Q: Which surface does this nanobody cover on YdaS, a Cro-superfamily DNA-binding transcriptional regulator from Pseudomonadota?

Target: MRLKEYLDTLPRGERKRLAQKLGVSLSYLCQMASGVAHISPLRSVQIEKATSGVVPRQHTRADWRELWPELSELDSGTPVTQVKEEP

Starting binder: QVQLQESGGGVVGPGGSLRLACAFSGRTSSIYAMAWFRQTPGEERDFVAAINRRDGSTSYGDFVEGRFTITRDNAKNTVNLQMNFLKPEDTADYYCAAFSFDRGGHGTTYWGQGTQVTVSS

A model of the two together, with the target as the first chain:
Amino acid sequence: MRLKEYLDTLPRGERKRLAQKLGVSLSYLCQMASGVAHISPLRSVQIEKATSGVVPRQHTRADWRELWPELSELDSGTPVTQVKEEP
Amino acid sequence: QVQLQESGGGVVGPGGSLRLACAFSGRTSSIYAMAWFRQTPGEERDFVAAINRRDGSTSYGDFVEGRFTITRDNAKNTVNLQMNFLKPEDTADYYCAAFSFDRGGHGTTYWGQGTQVTVSS
Repeated sequence: MRLKEYLDTLPRGERKRLAQKLGVSLSYLCQMASGVAHISPLRSVQIEKATSGVVPRQHTRADWRELWPELSELDSGTPVTQVKEEP
Repeated sequence: QVQLQESGGGVVGPGGSLRLACAFSGRTSSIYAMAWFRQTPGEERDFVAAINRRDGSTSYGDFVEGRFTITRDNAKNTVNLQMNFLKPEDTADYYCAAFSFDRGGHGTTYWGQGTQVTVSS
């Protein structure tokens, strides 16, 4: 999901809480979502983490292949990451 | 190319519990995250919970207040939502979503048909 799409699924108070989690103003979060504000590599990872992967870093930066070349294999069969299925 | 089927909805009294399940099939290898959303008539879909397919990290809407737990079973291609301490305001259609990459790194969102949860007051 893109950041703007994700924000559109959040109630008003929850958008502000996401901004607080990211250490930014709500206005700045909205500017990042609209493409007006730049999203740094660090903030791209923070957004992915705060959304549990719903907004992956590939959807926040066009140069993601240069920054994270290992992610280029997602469409050909994701490299195995150890995942706990249940307790 | 991905199909989603929700189940487990129903009618329950306040304080009750339900467990929703979502089975996804088709080309599932490109799915990077799964989520639950909910919708009441005349309102937008609200985010409920998400789980990262790779690291298993989770996030929840603030209204969940620790009452719901999202889990997954990658071997069975399922994602579940355990809902406890249900309130009348939790009454909604619950939708499973799967998020997938295309070859350009752009995302496609797949939706299920929804399963109704009704908490009688």

A: It covers the target's N-terminal region, from M1 to R17, and a patch around S52 to H59. Numbering is sequential along each chain, without an antibody scheme. All structures and binding effects here are computed, not measured. Each variant is compared with the template, the best design so far.

Q: Does R53Y+F101S+H106W make the binder stick better?

A: No, predicted binding is worse, with no reliable pose. In the template, CDR3's F101 rests against target P56, Q58 and D75, while R53 in CDR2 and H106 in CDR3 contribute little contact. Losing the F101 ring may matter, but the replacements cannot be separated.

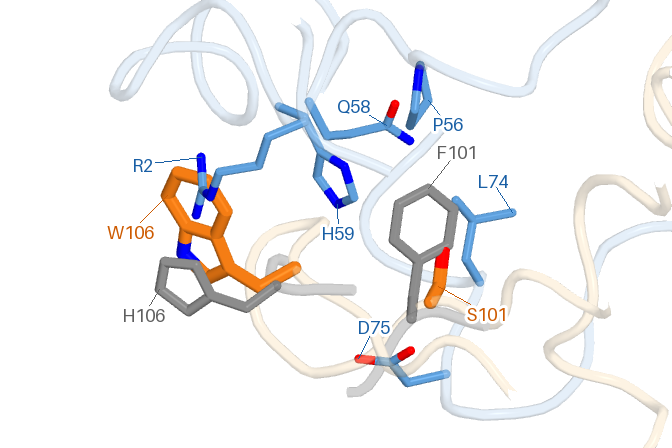
F101S+H106W overlaid on the earlier pose near target R2, P56, Q58 and H59, with old side chains gray, new ones orange and target residues blue. Dashes in these pictures mark polar contacts in a single prediction; a bond that most other predictions lack is treated as absent in the text.

Q: R103E+G107E+T108I, in CDR3, would impair recognition. True?

A: True, predicted recognition drops sharply, and placement becomes uncertain. The backbones of R103 and G107 hydrogen-bond to target R65 and H59 respectively, while T108 has no lasting contact. The combination may disturb this loop.

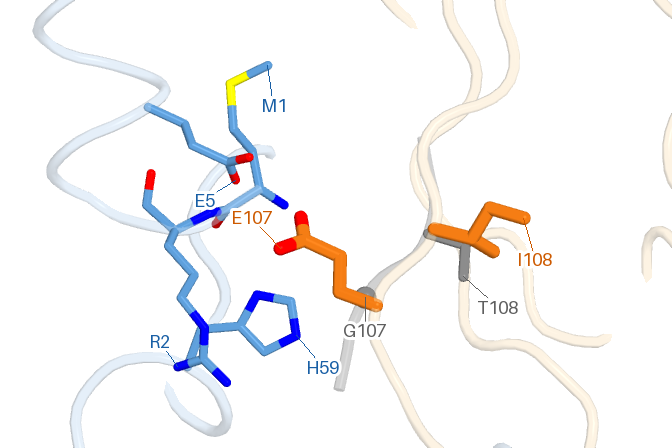
G107E+T108I overlaid on the earlier pose near target M1, R2, E5 and H59.

Q: Determine whether binding rises after A50S.

A: No, it is predicted to fall. A50 in CDR2 grazes target T51, S52 and V54, and serine leaves the pose unresolved. A hydroxyl may be unwelcome in that space.

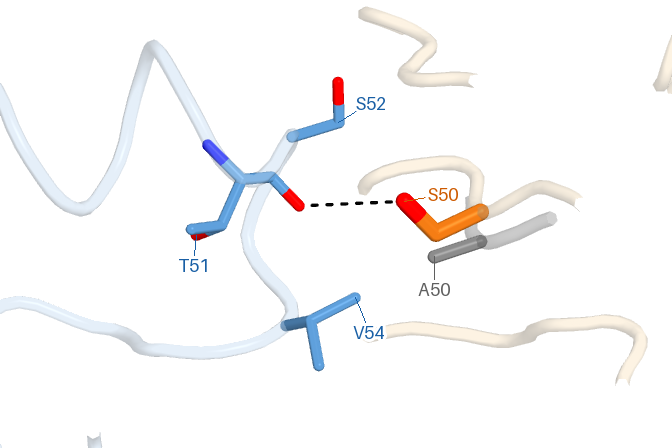
A50S beside target T51, S52 and V54.

Q: What does R53F do to the strength of the complex?

A: It strengthens it in the model and enters the template. Neither side chain holds a steady target contact from this CDR2 position, so contacts do not explain the gain.

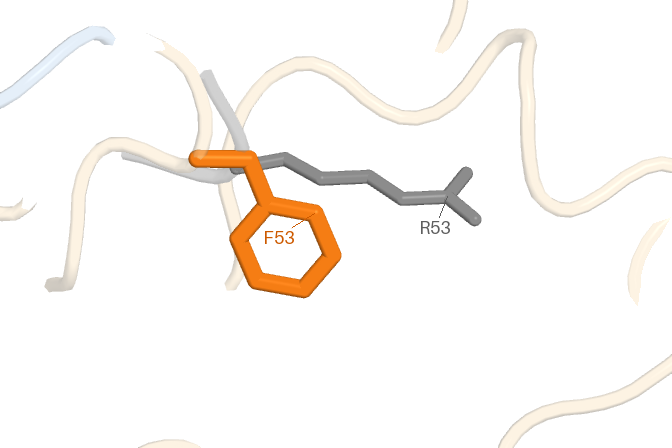
R53F, with no target residue near enough to draw.

Q: Does F99I improve binding?

A: Yes, it is predicted to, and it is kept. This CDR3 position trades packing on target M1 and V54 for V54 and P56. Binder Y32 gains a hydrogen bond to target E48, though some contacts near the target's N-terminus disappear. The smaller, branched side chain may seat the binder better.

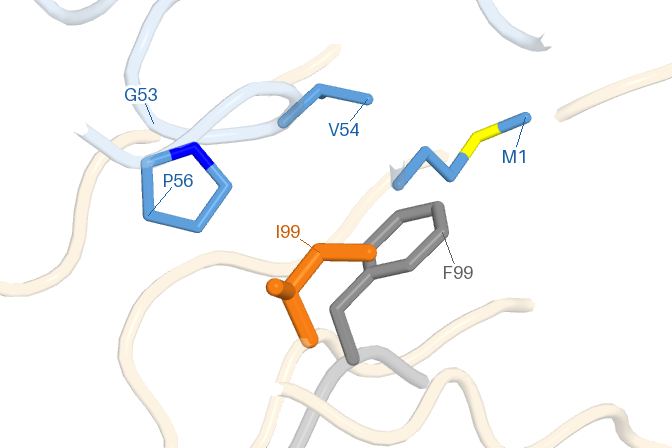
F99I beside target M1, V54 and P56.

Q: G107Y would impair recognition. True?

A: True, according to the prediction. Glycine only brushes target H59, whereas tyrosine lies against P56 and H59. The added contact does not explain the loss.

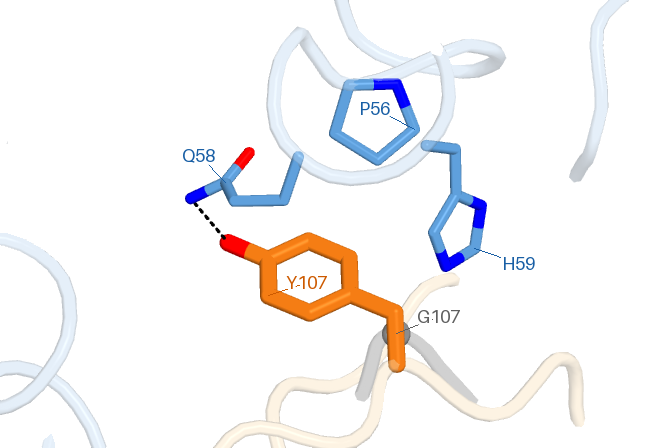
G107Y beside target P56, Q58 and H59.

Q: Determine whether binding rises after F53W+I99F+H106D.

A: No, computed binding falls. Position 53 stays out of contact, and D106 gains a salt bridge to target R2. F99 returns to target M1 and V54, the pose shifts, and binder Y32 loses target E48. No single replacement can be blamed.

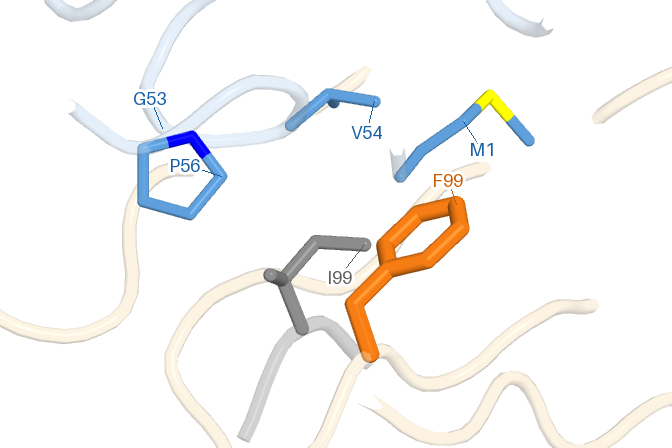
I99F beside target M1, V54 and P56.

Q: What does T109V do to the complex?

A: It weakens it greatly in the prediction. Both side chains touch target M1 from CDR3, but the binder moves and its D62 stops packing against target R17. Valine has threonine's shape without its hydroxyl, suggesting that the polar group matters.

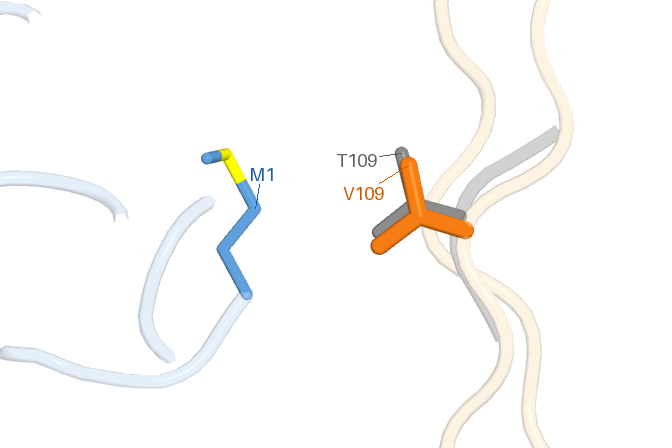
T109V beside target M1.

Q: Does F101Y make the binder stick better?

A: No, predicted binding stays roughly level, and the template is unchanged. The ring moves from target P56 and Q58 to L74 and D75, apparently an even trade.

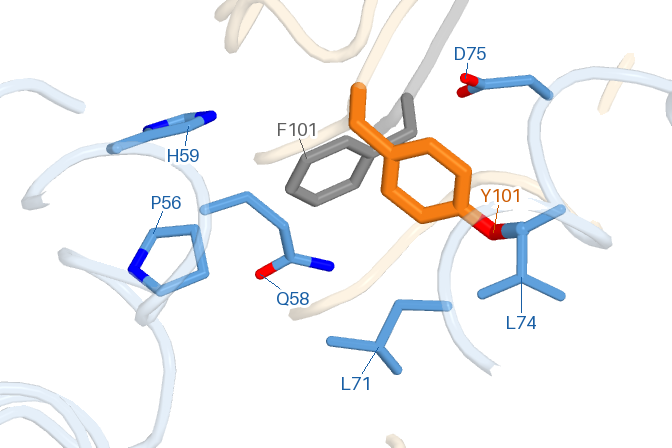
F101Y among target P56, Q58, L74 and D75.

Q: A50L+N52R+S59Y, in CDR2, would impair recognition. True?

A: True, predicted recognition suffers badly, with no dependable pose. In the template, binder N52 and S59 both hydrogen-bond to target S52, and binder A50 sits just alongside. Three larger side chains probably crowd this close fit.

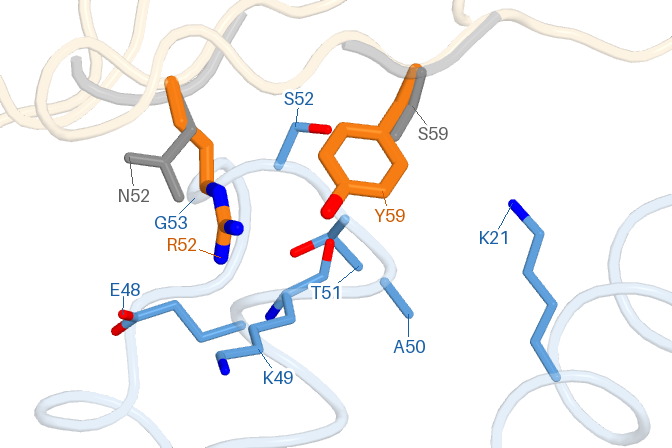
N52R+S59Y overlaid on the earlier pose near target A50, T51, S52 and G53.

Q: Determine whether binding rises after T28N.

A: Yes, it rises in the model, and N28 joins the template. Neither residue steadily touches the target, but neighbouring S30 in CDR1 gains a hydrogen bond to the backbone of target L74. The effect may come through loop shape.

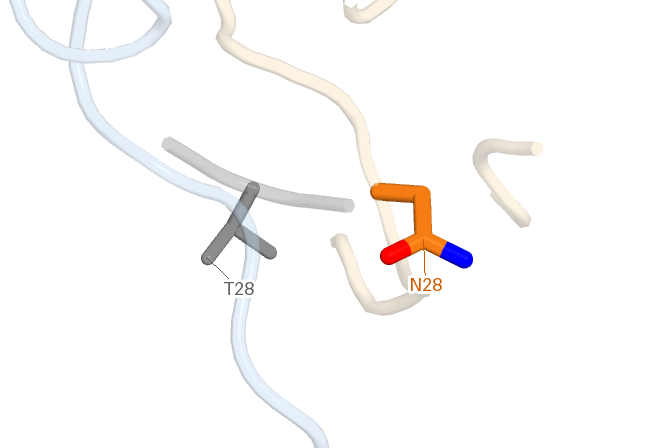
T28N, with the old binder overlaid on the new pose and no target residue near enough to draw.

Q: What does I31R do to the complex?

A: It is predicted to weaken it greatly, leaving no clear pose. I31 in CDR1 pairs its backbone with target T78 and packs against V80. A long, charged side chain probably suits that nonpolar contact poorly.

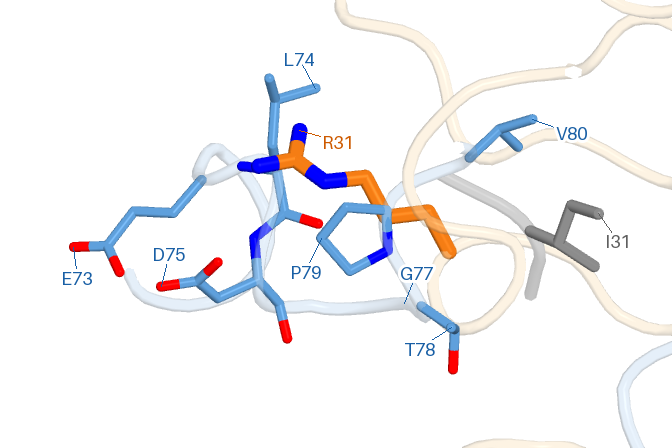
I31R overlaid on the earlier pose near target L74, T78 and V80.

Q: Does R27V+S30N+G105P improve binding?

A: No, predicted binding worsens. In CDR1, V27 loses arginine's faint contact with target V80 and Q82, while N30 keeps serine's contacts with L74 and G77. In CDR3, P105 only skims the target, much like glycine. The pose shifts, but the cause is unclear.

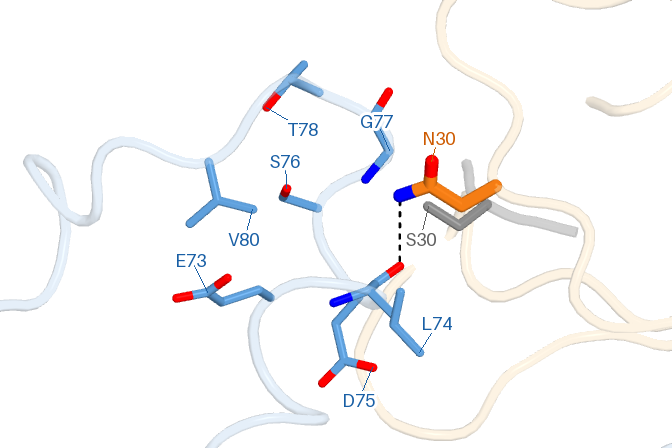
S30N beside target L74, G77 and T78.

Q: I99F alone would impair recognition. True?

A: True, and the predicted loss is large. Phenylalanine again takes target M1 in place of P56, and the pose moves. Binder Y32 loses its bond to target E48, and binder S30 its bond to target L74. This supports isoleucine as the better fit.

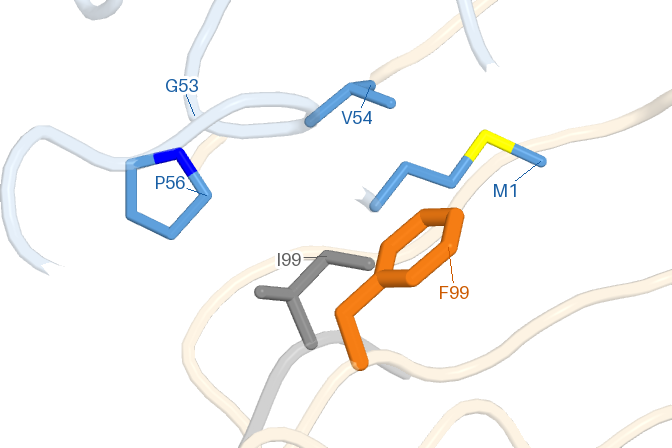
I99F beside target M1, G53, V54 and P56.

Q: Determine whether binding rises after R54E.

A: No, it falls steeply in the model, with no settled pose. R54 in CDR2 forms a salt bridge with target E48, despite lying near target R57. Glutamate would likely turn that bridge into repulsion.

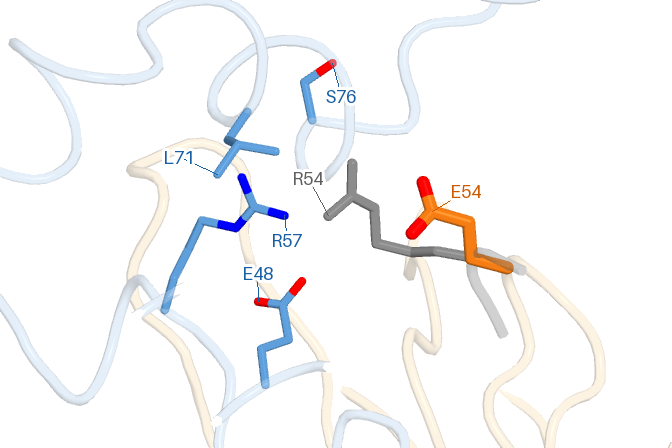
R54E near target E48 and R57.

Q: What does I99P do to the complex?

A: It weakens it severely in the prediction, and no trustworthy pose emerges. Isoleucine covers target V54 and P56. Proline reaches less far and constrains the backbone, either of which could spoil the fit.

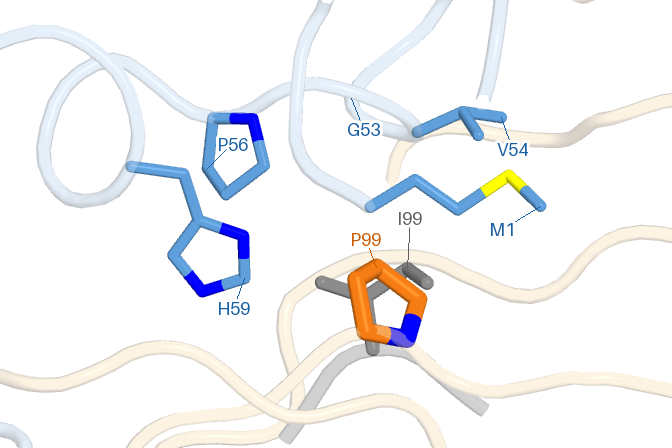
I99P near target V54, P56 and H59.

Q: Does I31K make the binder stick better?

A: No, predicted binding is much worse, and the pose is undetermined. Lysine, like arginine, puts a charge where isoleucine meets target V80, reinforcing the case for a nonpolar side chain.

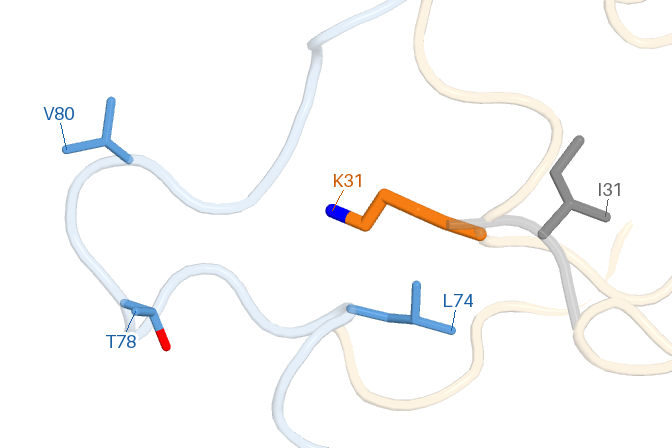
I31K near target L74, T78 and V80.

Q: S100A+H106D+G107Y, in CDR3, would impair recognition. True?

A: Not true; predicted recognition improves, and all three are kept. Position 100 has no steady contact before or after. Previously disengaged, position 106 now forms a salt bridge with target R65. Where glycine grazed target H59, Y107 packs against Q58, H59 and W64, and hydrogen-bonds to Q58, S76 and the L71 backbone. G107Y alone, and H106D in another combination, fared worse on an earlier template, so the benefit seems to depend on context.

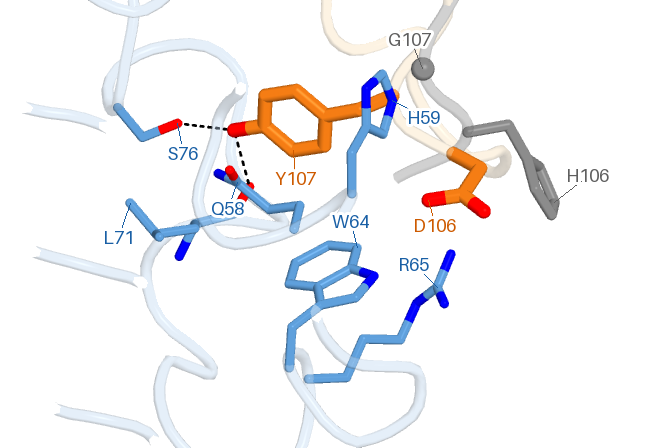
H106D+G107Y among target Q58, H59, W64, R65, L71 and S76.

Q: Which design is best overall?

A: This last variant, predicted to bind far better than the start. It carries T28N+R53F+F99I+S100A+H106D+G107Y.

Final binder: QVQLQESGGGVVGPGGSLRLACAFSGRNSSIYAMAWFRQTPGEERDFVAAINFRDGSTSYGDFVEGRFTITRDNAKNTVNLQMNFLKPEDTADYYCAAIAFDRGGDYTTYWGQGTQVTVSS

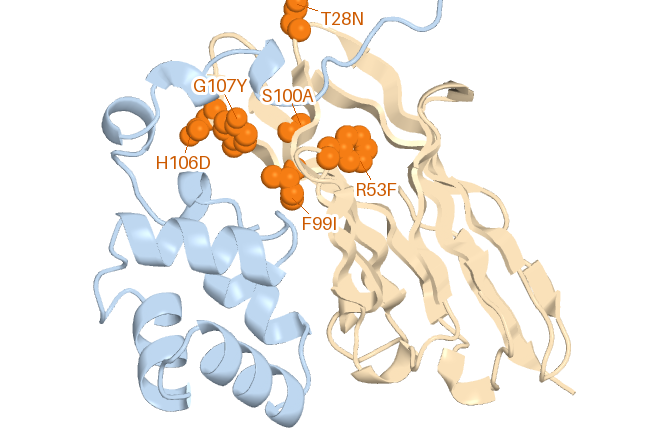
The final complex, with the target pale blue, the binder pale orange and the changed side chains as orange spheres.

Q: What does this target want from a binder?

A: The predictions favor nonpolar, branched side chains at two binder positions: I99 against target V54 and P56, and I31 against target V80. They favor R54 opposite target E48, which binder Y32 also hydrogen-bonds, and T109, whose hydroxyl reaches the target M1 backbone in the final model.

Around target S52, they favor keeping compact A50 and polar N52 and S59. Framework F37 and F47 cover the target's N-terminal region, and D62 pairs with target R17, though these positions are untested. Position 101 accepts either phenylalanine or tyrosine. N28 and F53 help without an evident direct contact when introduced. D106 facing target R65 and Y107 beside target H59 are favored as a set with A100.

The predictions disfavor positive charge at 31, glutamate at 54, phenylalanine or proline at 99, valine at 109, serine at 50, and enlarging 50, 52 and 59 together.